# Nanobody designs against the nitrite reductase (NADH) small subunit

The target is the small subunit of nitrite reductase (NADH).

Target sequence: MENNWIAIGHIDDIPLRGARCVKTPQGKIAVFRTAENEVFAIEDHCPHKGGPLSQGIVHGKAVTCPLHNWVISLESGKALGADEGAVATIDIRNEAGALSIRLTHQMMAAAE

Starting nanobody, numbered sequentially: QVQLQESGGGLVQAGGSLRLSCAASGTISGINAAGWYRQAPGKEREFVAAIFGSGGTSYADSVKGRFTISRDNAKNTVYLQMNSLKPEDTAVYYCAVAESGRGRGDLTLYWGQGTQVTVSS

Predicted structure:
């Protein structure tokens, strides 16, 4: 198991019920902050046609994709309701406001 | 486009000190967070230290009190001061930077190429 906690910034950089996109060589990660000041990280790629979830509407612990209104759980990355699909979740931690995400070895190995 | 280059590695006797530098080249808007990571032969890459835009820092337990991360925003450079070095600190050290772009607040994660640190007993 890889213990690669990558510092990305501070929770205050993310508006409540908002998100921040983190671009990595292997893809984009959406980091969300809920109205209750919780943070979640998932792939920034809607299961349906790749809409940017980081630009979606955050409500509770879910986000509605801006392109086709799929609702994705921030906790599980799974589509809610009748839809089928998921995005990968990324482990995230908040240490007194300091945010870090846990990248896989594959994501760490891509230098460009 | 940003590239990171580590420097300052080398061979040092146990108990010695080294200062690693991580210089960002190219156009950079700002360092939102930066960190140092290390990988010993046959082991997984592990977290060493991080510094955030606020100036806050975080350290792995194995290096607390011995290593200090800092940065110089004017030079877009991140440093790792390593004191009281031990043979178990031997590894390739990598820096990573989360750079903020303009506009929507997107972050881009960049990695350096690594610098070897070898601590002889």

All structures and outcomes are computed rather than measured, with the effect of each change inferred from a predicted interface.

## The CDR loops

The first design combines F52Y in CDR2 with L107V in CDR3. F52 lies against target A7, G9 and A98, while L107 touches target I8, R20 and V22 and pairs its backbone with C21 and K23. The variant is predicted to engage the target more strongly than the starting nanobody, and becomes the reference. Y52 keeps the ring's contacts and adds a hydrogen bond to target S100, while V107 retains V22 and the backbone pairing. The added hydroxyl may help, although neither change is isolated.

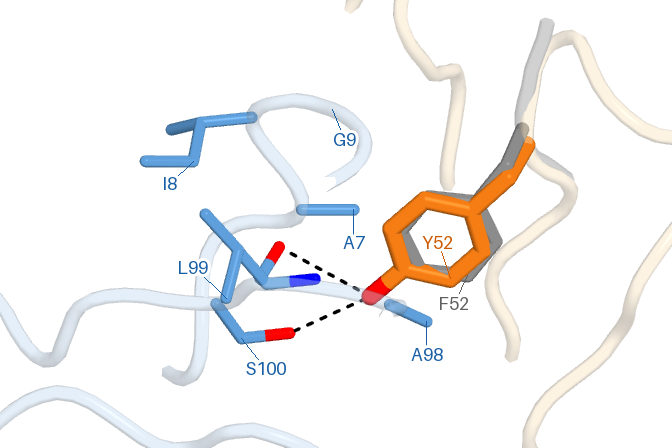
F52Y beside target A7, G9, A98 and S100, with the old side chain gray, the new one orange and target residues blue. Here and below, any dashes link polar atoms that lie close in one sampled model; a bond that most other predictions lack is treated as absent in the text.

The next design carries A33G, S58D, D106G and L109A. In CDR1, A33 rests on target A7 and I8, and in CDR2, S58 grazes target E95. D106 bonds to the backbone of target C21, and L109 touches target I6, V22 and T24 while pairing with K23. These changes make predicted binding much weaker. No reliable pose emerges, plausibly because the trimmed side chains give up nonpolar packing.

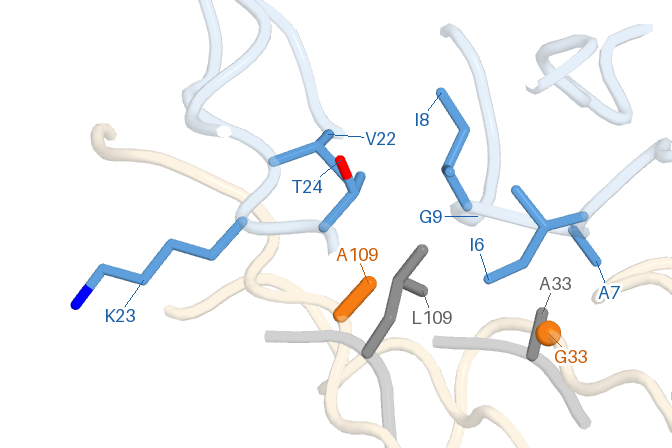
L109A and A33G with target I6, A7, I8, V22 and T24.

Another design combines A33V, Y52L, S100A and V107Y. A33, Y52 and V107 make the contacts described above, and binder S100 has no steady partner. Carrying these changes, the binder is greatly impaired in predicted binding. The complex cannot be modelled with confidence, and no single change can be blamed.

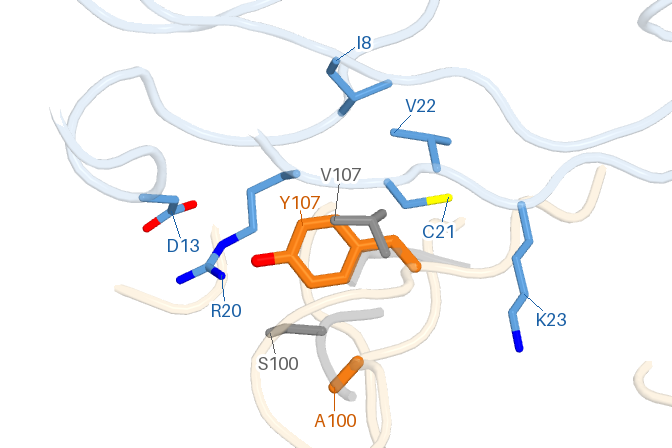
V107Y and S100A with target I8, R20, C21, V22 and K23.

## Loop positions near target R20 and G9

G105R replaces a CDR3 glycine that only brushes target R20. The variant's predicted affinity comes out about even with the reference, which is kept. R105 only skims target R20 and C21, so the long side chain seems to find little to hold.

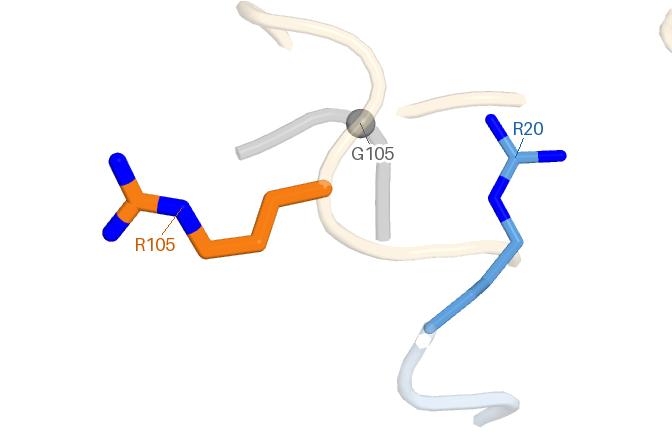
G105R beside target R20.

Y52R removes the ring that covers target A7, G9 and A98 and bonds to target S100. This form is predicted to grip the target far less tightly. It has no dependable pose. A flexible, charged side chain is probably a poor substitute for a flat ring on this patch of small, nonpolar residues.

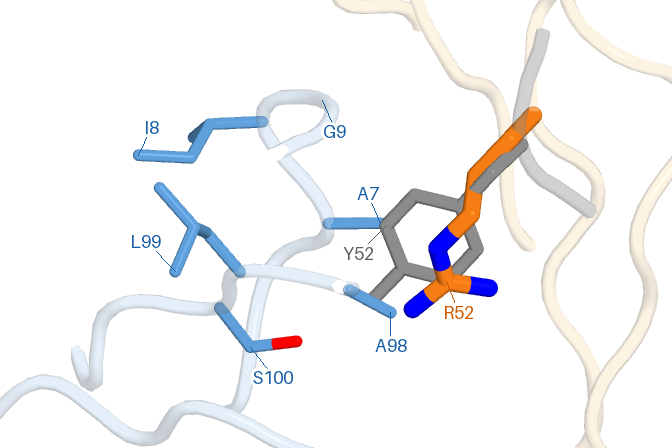
Y52R with target A7, G9, A98 and S100.

R104S alters a CDR3 residue whose backbone bonds to target R20. Taken alone, the variant is expected to bind about as tightly as the reference, and it is not retained. S104 makes only glancing contact with that residue, suggesting that the arginine contributes little.

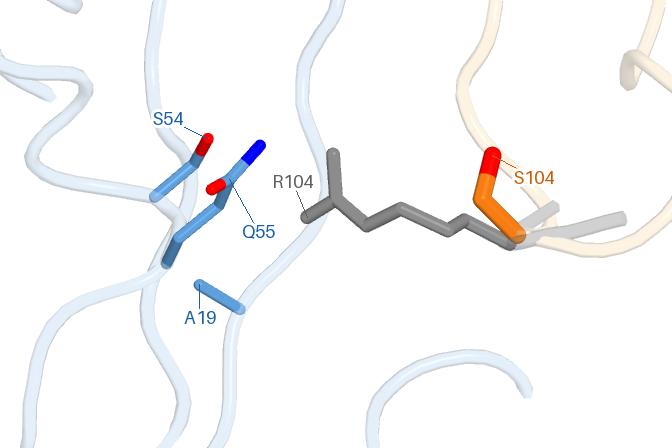
R104S near target A19, S54 and Q55.

N32I is paired with V107Y. In CDR1, N32 bonds to the backbone of target I8 and touches G9, while V107 sits on target V22. The variant is predicted to engage the target far less strongly than the reference. I32 loses the hydrogen bond and hardly reaches the target, whereas Y107 keeps the backbone pairing and adds packing on target R20. Binder F47 and D106 also lose hydrogen bonds, to target N3 and C21. These losses may outweigh the added packing.

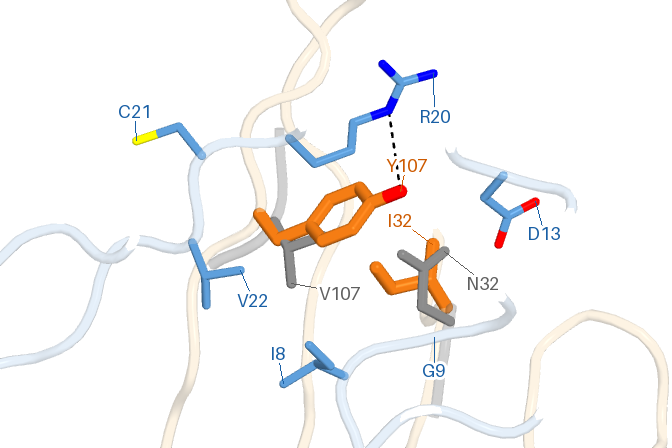
V107Y and N32I with target I8, G9, R20 and V22.

## CDR3 and its neighbouring loops

A98V enlarges a residue at the base of CDR3 that touches target I8. The change makes predicted binding stronger, and this design becomes the reference. V98 touches the same isoleucine, where its branched side chain may fit more snugly. Hydrogen bonds also rearrange: binder N32 and E44 gain bonds to target D13 and N4, while binder Y37, F47 and D106 lose those to target W5, N3 and C21.

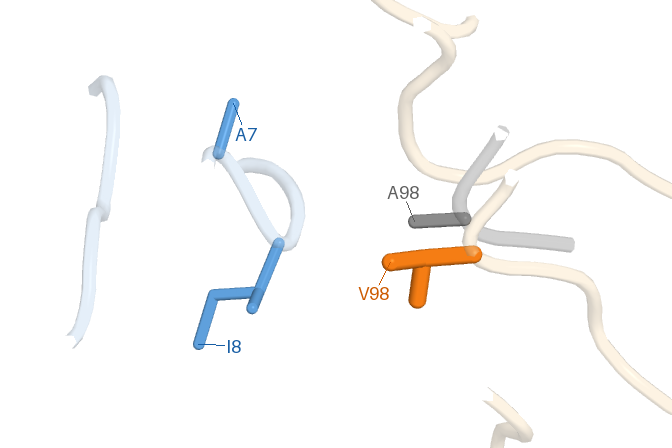
A98V beside target A7 and I8.

The following design combines Y52L, D106G, V107G and T108K. Y52 covers target A7, G9 and A98, D106 touches target C21 and K23, V107 touches target R20 and V22, and T108 lies against target K23. With these changes, the binder is impaired in predicted binding. L52 trades target A7 for H10, and K108 still meets target K23. The glycines give up most of the packing at their positions, although G107 keeps its backbone pairing. Lost packing is a plausible cause, as is placing lysine beside lysine.

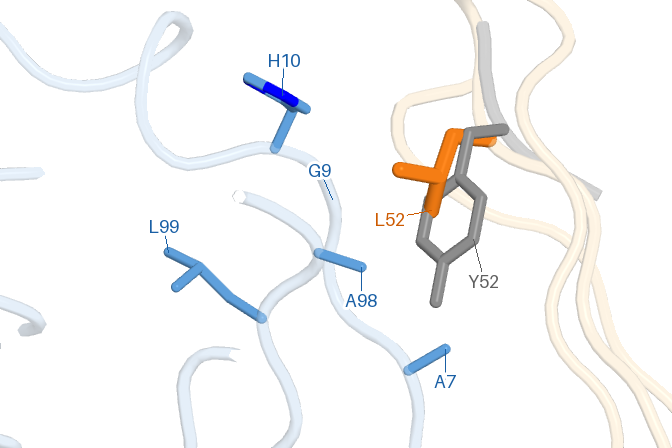
Y52L with target A7, G9, H10 and A98.

D106E lengthens the acidic side chain resting on target C21 and K23. Its predicted affinity comes out behind the reference. E106 touches the same residues, but binder G105 loses its bond to target R20, and binder N32 switches from target D13 to the I8 backbone. The local contacts do not explain the decline.

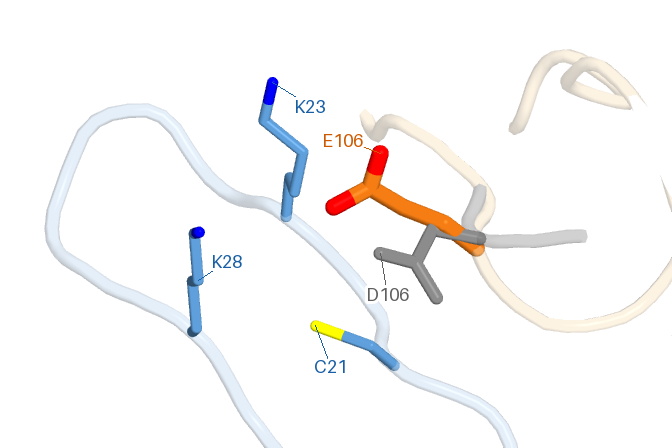
D106E with target C21, K23 and K28.

N32I, A33V, D106E and V107Y are then made together. N32 bonds to target D13, A33 touches target A7 and I8, D106 touches target C21 and K23, and V107 touches target R20 and V22. This form is predicted to grip the target more tightly, and becomes the reference. V33 extends to target G9, Y107 adds a hydrogen bond to target R20, and binder G105 pairs its backbone with target C21. I32 and E106 make little contact. Each of these changes appears earlier in a design that falls behind, so their value seems to depend on one another and perhaps on binder V98.

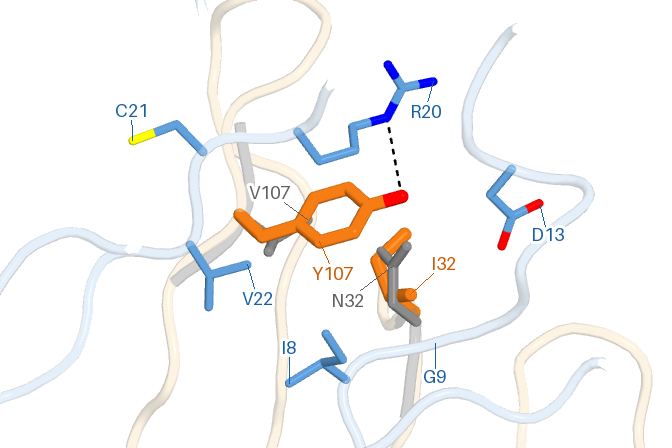
V107Y and N32I with target I8, G9, D13, R20 and V22.

## Along the target's I6 and K23 strands

V33Y accompanies T108S. V33 rests on target A7, I8 and G9, and T108 on target K23. The variant is expected to bind far less tightly than the reference. The pose shifts: Y33 lies on target I6 and A7, S108 scarcely reaches target K23, and framework Y37 loses its hold on target I6 and A7. Tyrosine may be too large for position 33, though its effect is not separated from that of T108S.

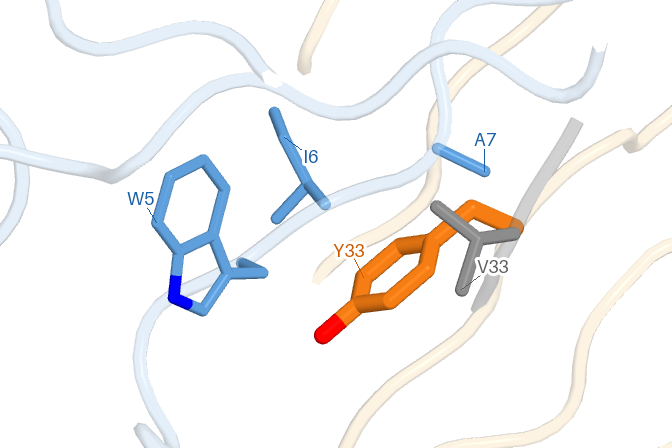
V33Y with target W5, I6 and A7, with the old binder laid onto the new pose.

V98W comes with E106V. In this reference, V98 only brushes target A7 and I8, and E106 grazes target C21. The variant is predicted to engage the target less strongly. W98 reaches target I6, I8 and V22 and bonds to the A7 backbone, and V106 packs against target C21. However, binder Y107 loses target V22 and binder L109 loses target I6 and T24, suggesting that the bulky indole displaces its neighbours.

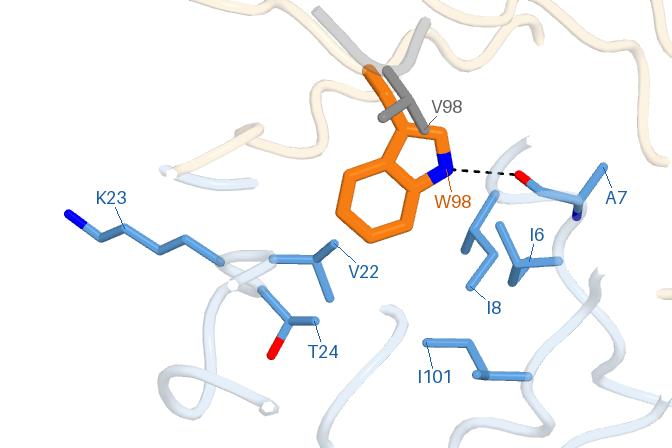
V98W with target I6, A7, I8 and V22.

G56S changes a CDR2 residue with no consistent target contact. It makes predicted binding essentially no different, and is not kept. S56 also stays clear of the target, which likely explains the indifference.

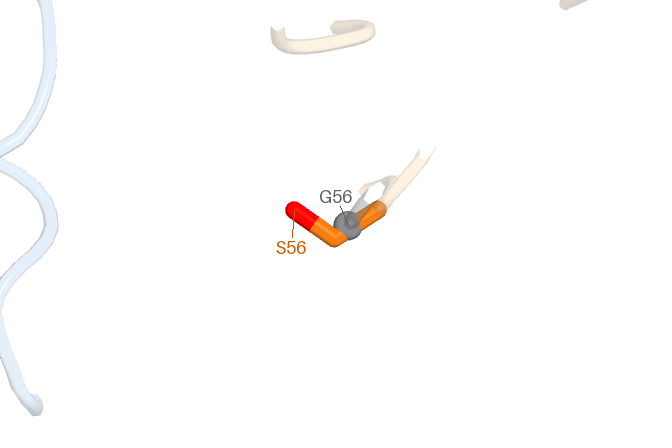
G56S, with no target residue close enough to be drawn.

T108Q replaces the threonine lying against target K23. Carrying it, the binder is about unchanged in predicted binding, and the reference stands. Q108 bonds to that lysine's backbone and binder E106 forms a salt bridge with it, but binder Y107 loses its bond to target R20. The gains and the loss may cancel.

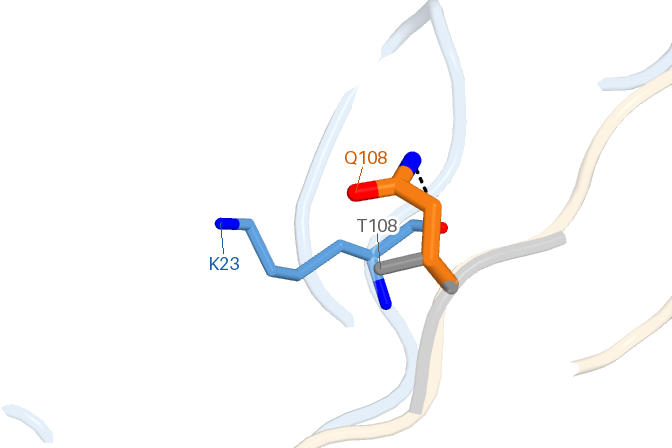
T108Q beside target K23.

L109P replaces a leucine that touches target I6 and T24 and pairs its backbone with K23. The predicted affinity comes out behind the reference. P109 touches target I6 and V22, but the pairing is gone, as is the bond from binder Y107 to target R20. Proline lacks a backbone NH, which probably disrupts this strand-like contact.

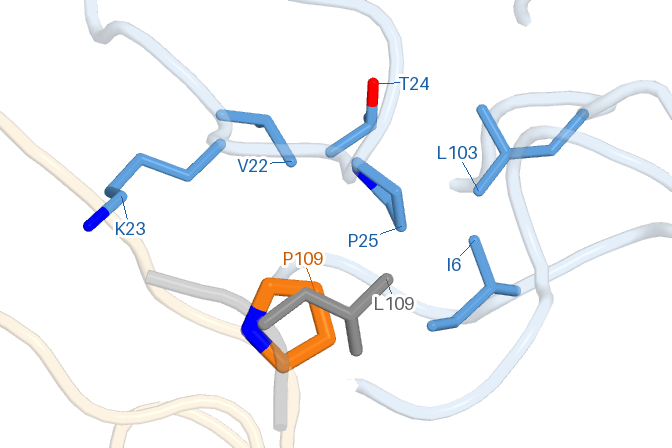
L109P with target I6, V22, K23 and T24.

## The whole interface

The best design carries N32I, A33V, F52Y, A98V, D106E and L107Y relative to the start. It has a confidently modelled interface and is predicted to bind far better than the starting nanobody.

Final sequence: QVQLQESGGGLVQAGGSLRLSCAASGTISGIIVAGWYRQAPGKEREFVAAIYGSGGTSYADSVKGRFTISRDNAKNTVYLQMNSLKPEDTAVYYCAVVESGRGRGEYTLYWGQGTQVTVSS

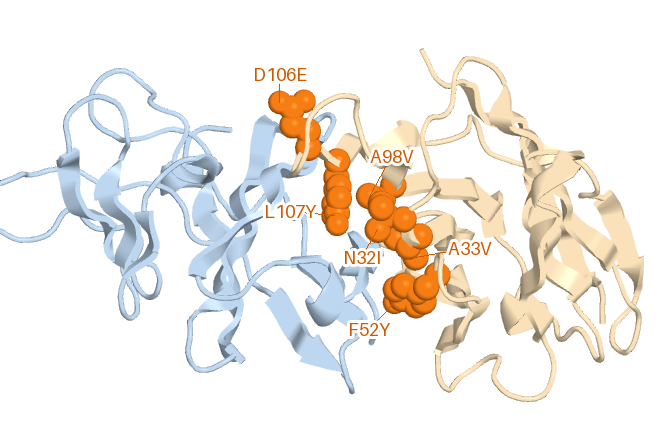
The final complex, with the target pale blue, the binder pale orange and the side chains that differ from the start as orange spheres.

The predictions favor a CDR3 that pairs its backbone with target C21 and K23 through binder positions 105, 107 and 109. Leucine suits 109, and tyrosine at 107 can cover target R20 and V22, though only with suitable accompanying changes. Over target A7 to G9, they favor an aromatic ring at binder 52 and compact nonpolar side chains such as valine at 33 and 98. Framework Y37 and W111 cover target I6, while binder E44 to F47 hold target E2 to N4.

Binder positions 56, 104, 105 and 108 tolerate the single changes tried, without predicted gain. The predictions disfavor arginine at 52, proline at 109 and glutamate at 106 on its own. Less certainly, because the changes come in combinations, they also disfavor large aromatics at 33 or 98 and trimming contact residues to glycine or alanine.